Scientist: This site on the bacterial ATP synthase epsilon chain mixes exposed greasy side chains with polar groups and strand backbone. A binder must bury the former without stranding hydrogen-bonding partners.

The target is: MKKTFSVRVIHQSQGVMMRLNDARLVECRVAGGEVGIMAMHVPWMSVLEPGPLRVHTGRRVHELLVRGGLIRMLADGKLSCMVQDIFDADHIDVEDVRRHVLALEARQPFPVDEFEDLERDLSWHRQCLGAVERHLGALVQGVDDEEEEE

The starting 68-residue minibinder is: GPPVPLDKEVKLSDEILEKLKNGKTVDEKLDVIAENYPEYYEMFEKVSERFKMSRESLLNLVLAFFLH

In silico complex, binder last:
């Protein structure tokens, strides 16, 4: 039986958006790449990169897309992820995401003084769209229970 | 960059909490953090620059860091 630990995901303006007390593994991206985080009692912090955040609780995997921020392990073994934005594919209107991607694409080529901001925003919304499409594909196919075991 | 070890308790002291409450602006509150936690503030600035965060969003992120 793996040790469990607490995980909180906090939106910069909306507060705590996810709280799980029985996490066994957290998969996410940090500055050095993808990592798997398990229970530990050594405090640390890092940049949390945009991308999937997966919390394994033994019975299921809770998945969010996060836009970026900070990740921190507390001395008592609690993990906190403080993020700019959160996307949960289970609770989003795919047509709104598609419309926003198309609106940004129609503005290309982006002005030089806005290029990095708009490219980053487009990249984020394309990742959200990809997550929705994977989620919808998995629901339709009922495919590959093995994904939850890795 | 690589994870940064934390050497001290991550809890704001009552003195620092009072200074934060007394700040009138976002910038004044961020200055309190920068003055009292300069090594952590270096990381906060890296995050702000990397993700082009507003000063308000950065303050919210920093407060979340210390309070959660």
């Amino acid at each position: 039986m793996k040790k469990t630990f607490s995980v909180r995901v906090i939106h910069q303006s909306q507060g705590v958006m996810m709280r799980l007390n029985d996490a066994r593994l957290v998969e996410c991206r940090v500055a050095g790449g993808e990592v798997g985080i398990m229970a530990m009692h050594v405090p640390w912090m890092s940049v949390l990169e945009p991308g999937p955040l997966r919390v394994h609780t033994g019975r299921r995997v809770h998945e969010l897309l996060v836009r970026g921020g900070l990740i921190r392990m507390l001395a008592d073994g609690k993990l906190s992820c403080m993020v700019q934005d959160i996307f949960d594919a289970d609770h989003i209107d795919v047509e709104d995401v598609r419309r926003h991607v198309l609106a940004l694409e129609a503005r290309q080529p982006f002005p030089v003084d806005e290029f990095e901001d708009l490219e980053r925003d487009l990249s984020w919304h394309r990742q959200c769209l990809g997550a929705v499409e994977r989620h919808l594909g998995a629901l339709v196919q009922g495919v590959d229970d093995e994904e939850e075991e890795e | 960059g690589p994870p940064v070890p934390l050497d001290k308790e991550v809890k704001l002291s009552d003195e620092i909490l009072e200074k934060l409450k007394n700040g009138k602006t976002v910038d004044e509150k961020l200055d309190v953090i920068a003055e009292n936690y300069p090594e952590y503030y270096e990381m906060f600035e890296k995050v702000s620059e990397r993700f082009k965060m507003s000063r308000e969003s950065l303050l919210n992120l920093v407060l979340a860091f210390f309070l959660h």

Colleague: Every structure and outcome here is a computed view of the interface, not a measurement. Each candidate is compared with the template, the best design so far. Residues are the binder's unless I assign them to the target.

Scientist: Should I worry that V4L might wreck binding?

Colleague: No, predicted binding improves, making this the template. In the binder's strand, valine shares a backbone hydrogen bond with target M45. The longer leucine rests against that methionine instead, probably burying more nonpolar surface.

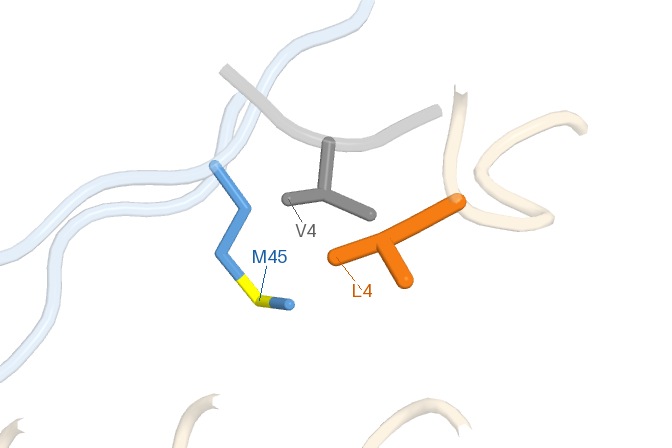
V4L beside target M45, with the old binder overlaid on the new pose, old side chain gray, new orange and target blue. The close-ups each come from a single predicted structure, whose polar contacts are dashed; the description keeps to bonds found in a majority of the models.

Scientist: Does F44I leave affinity intact?

Colleague: No, predicted affinity drops, so the template stays. F44, in helix 3, lies against target L70, which the smaller isoleucine scarcely reaches.

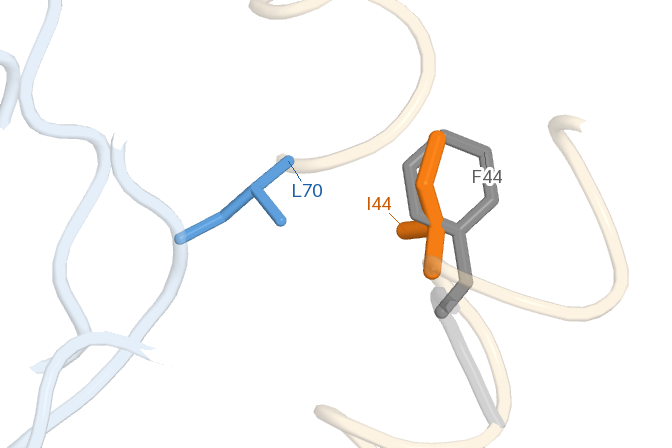
F44I beside target L70.

Scientist: How would F51Y, M53Q, S57M and F65Y change engagement?

Colleague: They weaken predicted engagement greatly. Y51 and Q53 hydrogen-bond to the backbone of target L48 and G68 respectively, but position 51 loses target G69 and Q84. M57 trades a hydrogen bond with target Q12 for packing, and Y65 loses target L70. The new polar bonds apparently don't repay the losses.

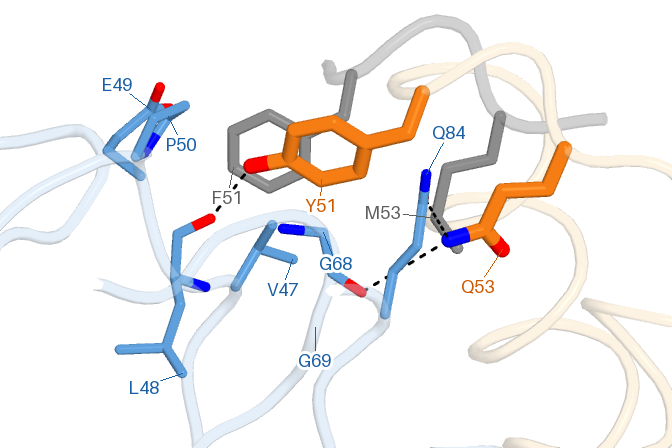
F51Y and M53Q near target L48, G68 and Q84.

Scientist: If we make L6A, D7R, K8M and L61V, do we lose affinity?

Colleague: Yes, predicted affinity falls sharply. Loop residue L6 touches target P43, W44, R72 and L74, and alanine holds none of them. M8 reaches target W44 and M45, seemingly too little compensation. R7 finds no lasting partner, while V61 exchanges target V83 for L70.

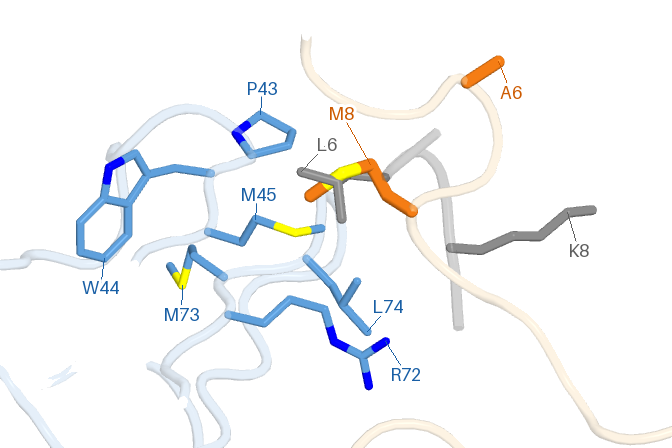
L6A and K8M near target P43, W44 and M45, with the old binder overlaid.

Scientist: Should I fear for binding with F44I plus H68A?

Colleague: Yes, it is predicted to be far worse. I44 again falls short of target L70, and the terminal alanine gives up target I10 and V16. Since F44I alone costs less, H68 probably contributes too.

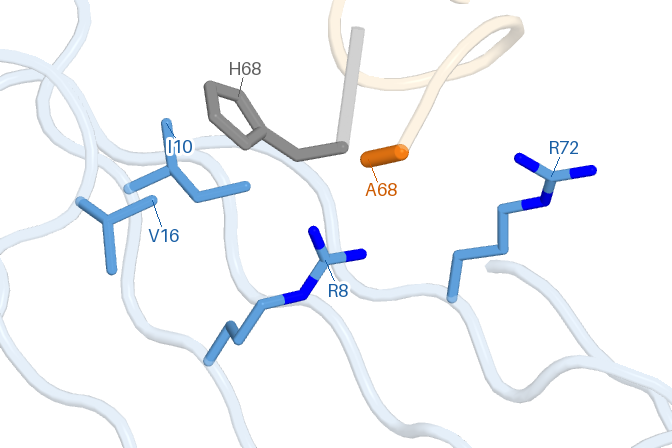
H68A near target R8, I10, V16 and R72.

Scientist: Does F65Y alone preserve affinity?

Colleague: Yes, predicted affinity is about the same, and the template keeps F65. From helix 4, either ring covers target M45, L70, R72 and M82. The earlier loss involving this swap likely needed its companions.

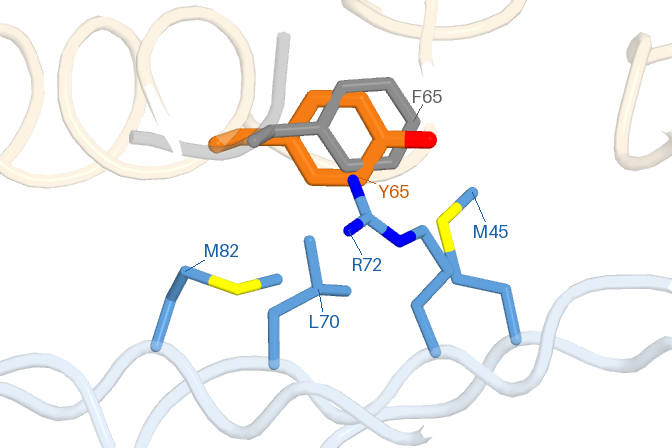
F65Y against target M45, L70, R72 and M82.

Scientist: What would V10P and S57V do to engagement?

Colleague: They strengthen modelled engagement, and both join the template. Valine, in helix 4, replaces serine's hydrogen bond to target Q12 with packing. P10 only grazes the target but may stiffen its loop, as L4 and L6 gain backbone bonds to target M45 and P43. The credit can't be divided.

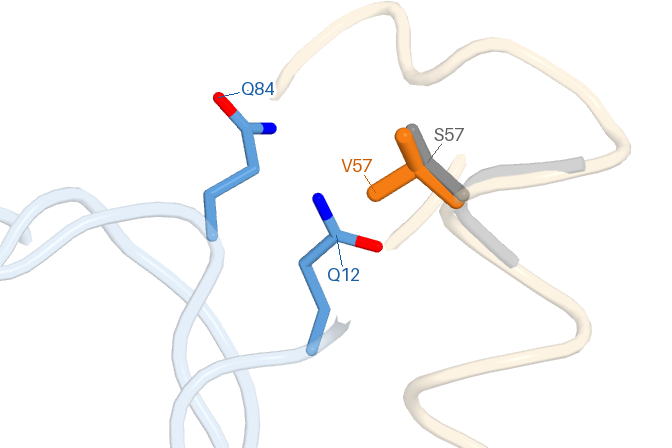
S57V near target Q12 and Q84.

Scientist: Do we lose affinity with L4R, Y40H, F44H and F51V?

Colleague: Yes, the predicted loss is large. The original residues cover target M45, L70 and the patch around P50, so polar or smaller replacements plausibly undo the hydrophobic core. This candidate can't be placed reliably, leaving its contacts unknown.

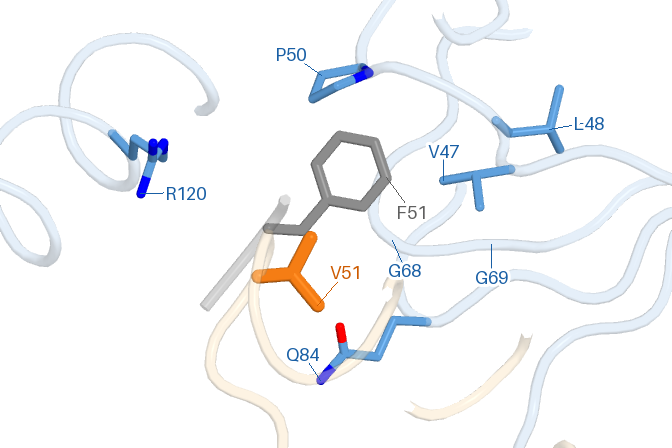
F51V near target V47, P50 and G68.

Scientist: Should I worry about G1Y, L6W, V47Q and F51S?

Colleague: Yes, binding is expected to worsen greatly. Y1 gains target S46, but bulky W6 keeps only target P43. Q47 loses target G69 and L70, and little S51 vacates the phenylalanine's patch. Several nonpolar contacts thus go together.

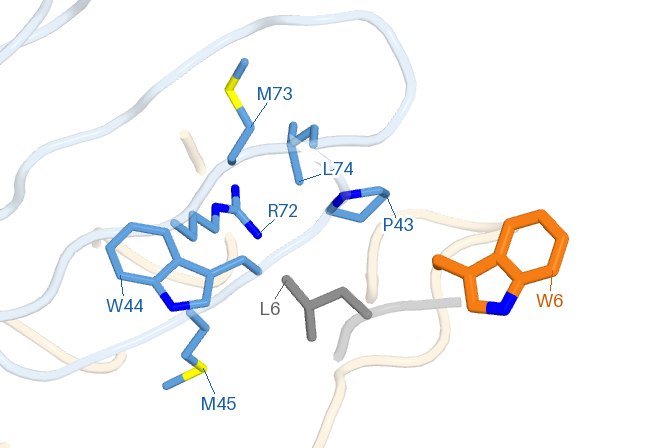
L6W near target P43, W44, M45 and R72.

Scientist: Is affinity unchanged by P2Y, P3T, K52G and L61I?

Colleague: No, predicted affinity increases, and this becomes the template. Where P2 has no stable contact, Y2 lies against target A31 and V47 and bonds backbone to backbone with the latter. T3 hydrogen-bonds to target S46, I61 adds target L70, and G52 largely releases target R120. Longer strand pairing may help, though no swap is isolated.

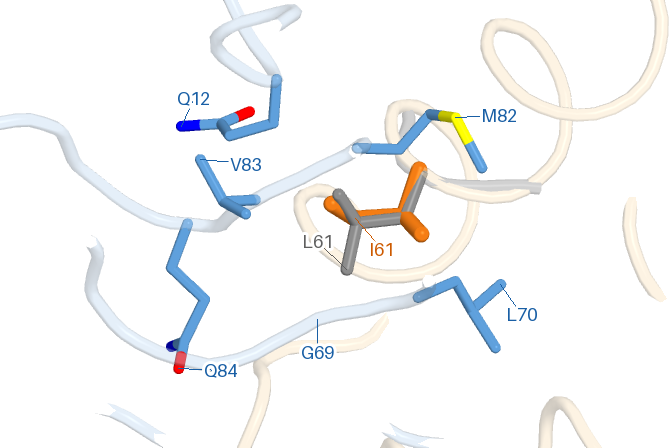
L61I near target Q12, L70, M82 and V83.

Scientist: How would R50Q, F51L, V57A and I61D alter engagement?

Colleague: Predicted engagement is far weaker, with no dependable placement. Glutamine can't keep R50's salt bridge to target E49, and positions 51 and 57 shrink. Aspartate also puts a charge where isoleucine meets target L70, M82 and V83, which is probably costly.

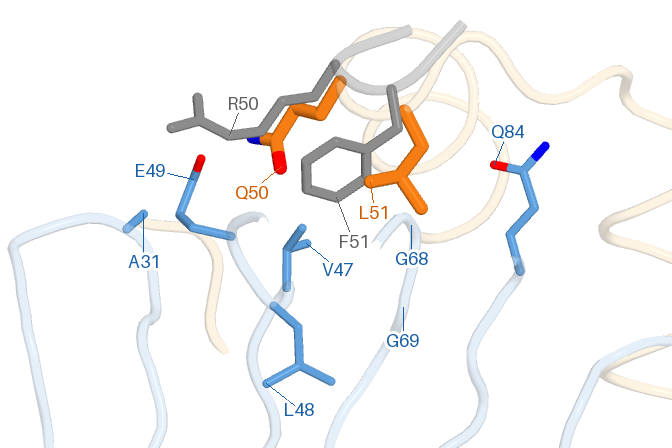
F51L and R50Q near target V47, E49 and G68.

Scientist: Would P5R, L6F, M53R and A64S cost affinity?

Colleague: Yes, computed affinity falls steeply, which the contacts explain poorly. R5 gains target V42, F6 keeps leucine's partners, and S64 still meets target M82. R53 does lose target Q84, and burying serine's hydroxyl might hurt.

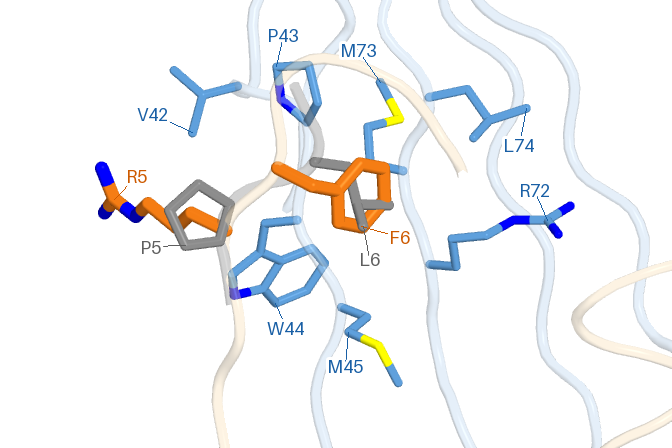
L6F and P5R near target V42, P43 and W44.

Scientist: Should I be concerned about L6G with E9P?

Colleague: Yes, binding is predicted to worsen. P9 retains target L74, but glycine abandons leucine's contacts, including the backbone bond to target P43. Y2's backbone pairing shifts from target V47 to M45, suggesting that L6 helps keep the strand aligned.

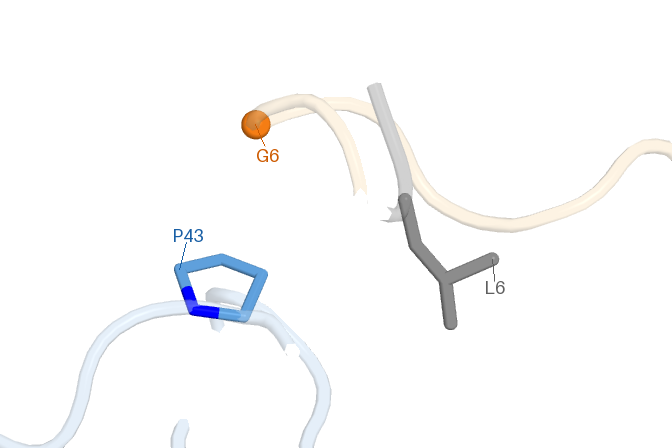
L6G near target P43, with the old binder overlaid.

Scientist: Does V57Q leave affinity intact?

Colleague: Yes, predicted affinity holds, and the template is unchanged. Glutamine still touches target Q12 and adds a hydrogen bond to target Q84, which perhaps only repays the cost of shedding water.

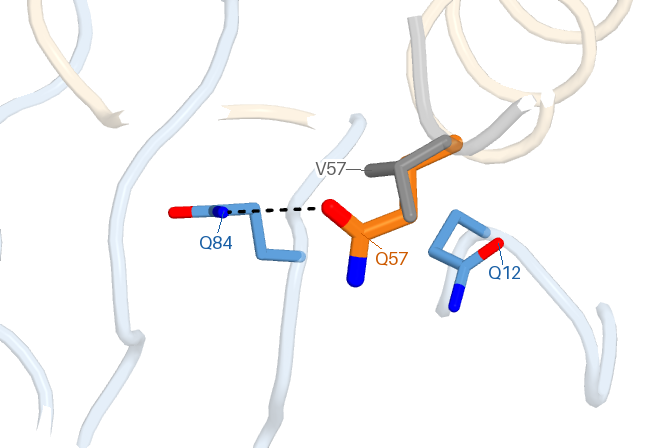
V57Q near target Q12 and Q84.

Scientist: How would F51K and H68N affect engagement?

Colleague: They weaken it in the prediction. N68 preserves most of histidine's contacts, including target I10. K51 leaves the ring's patch and makes just a backbone hydrogen bond to target R120, so it is the likelier cause.

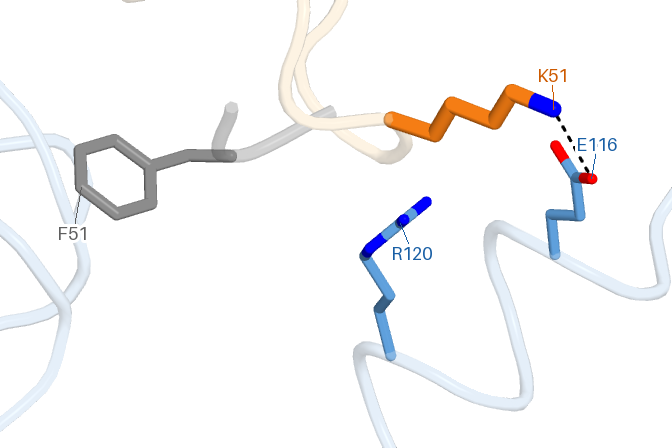
F51K near target E116 and R120, with the old binder overlaid.

Scientist: If we make V57T, do we lose affinity?

Colleague: No, expected affinity is kept, though V57 stays. Threonine has nearly valine's shape and sits against target Q12 too, so this spot seems to tolerate polarity.

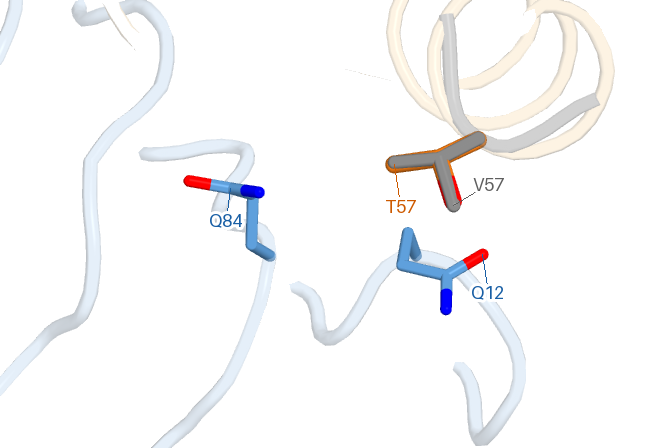
V57T near target Q12 and Q84.

Scientist: Should I worry that R50K might wreck binding?

Colleague: No, it seems to leave predicted binding alone, and R50 stays. Lysine maintains the salt bridge from helix 3 to target E49, so either positive side chain appears to serve. Its added contacts with target V47 and R120 bring no clear benefit.

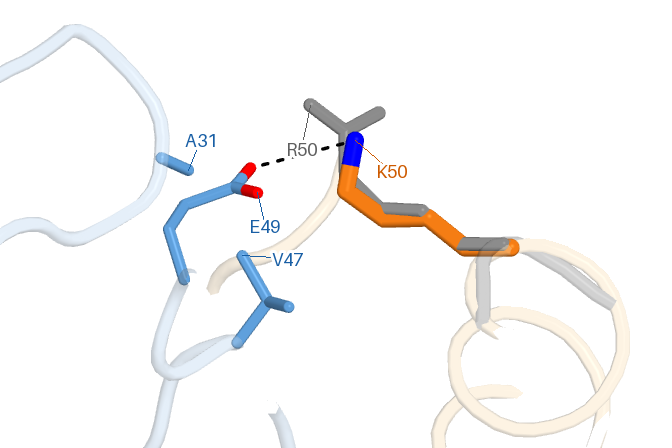
R50K near target A31, V47 and E49.

Scientist: Do F51H and F65I preserve affinity?

Colleague: No, modelled affinity drops. H51 hydrogen-bonds to the backbone of target L48 but loses target V47 and G69. I65 no longer lies against target M45 or R72, although its backbone bond to the latter survives. Both seem to cover less than phenylalanine.

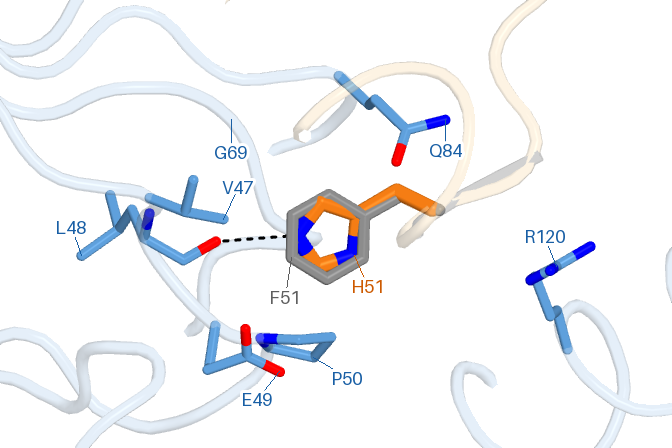
F51H near target V47, L48, P50 and G69.

Scientist: How would L4F, M43Y, G52L and V57I change engagement?

Colleague: They weaken predicted engagement. F4 and I57 keep the existing partners, Y43 adds target S46, V47 and L70, and L52 reaches target R120. Only Y2's contact with target A31 disappears, so the contacts offer little explanation.

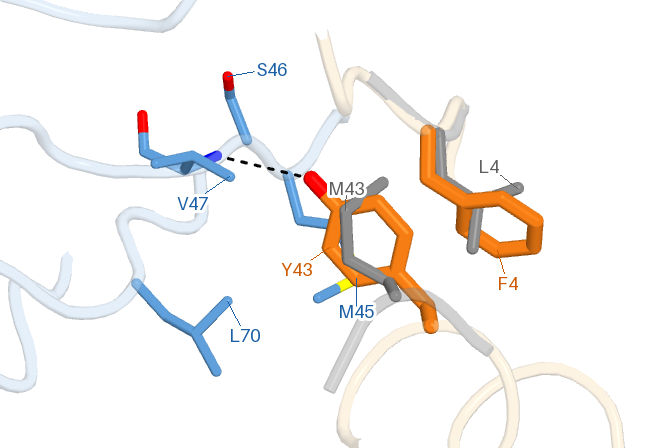
M43Y and L4F near target M45, S46, V47 and L70.

Scientist: Which design is best overall?

Colleague: The template carrying P2Y, P3T, V4L, V10P, K52G, S57V and L61I. It is predicted to bind far better than the start, with a confidently modelled interface.

Its sequence is: GYTLPLDKEPKLSDEILEKLKNGKTVDEKLDVIAENYPEYYEMFEKVSERFGMSREVLLNIVLAFFLH

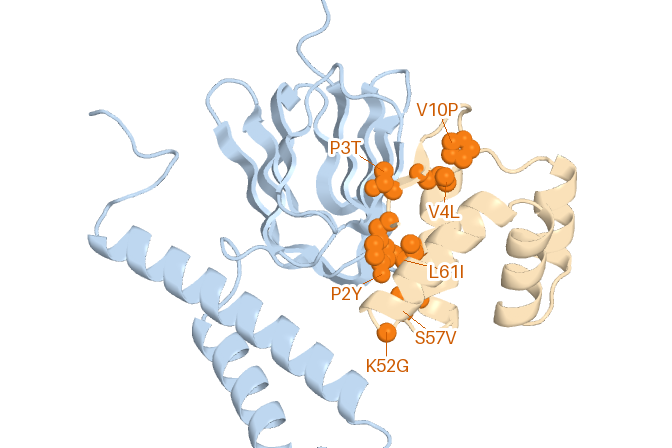
The final complex, with target pale blue, binder pale orange and side chains differing from the start as orange spheres.

Scientist: So what does this target want from a binder?

Colleague: The predictions favor backbone pairing along target P43 to V47, supported by Y2, T3 and leucines at 4 and 6. They favor hydrophobic cover over target M45, L70 and M82, from phenylalanine at 44, a branched nonpolar residue at 61 and an aromatic ring at 65. F51 covers the patch around target P50, a positive residue at 50 meets target E49, and H68 reaches target I10. Position 57 accepts valine, threonine or glutamine.

They disfavor shrinking L6 or F44 and putting polar groups into the greasy core. Every candidate replacing L6 or F51 fares worse, though always alongside other swaps, and extra hydrogen bonds or bulk don't reliably improve predicted binding.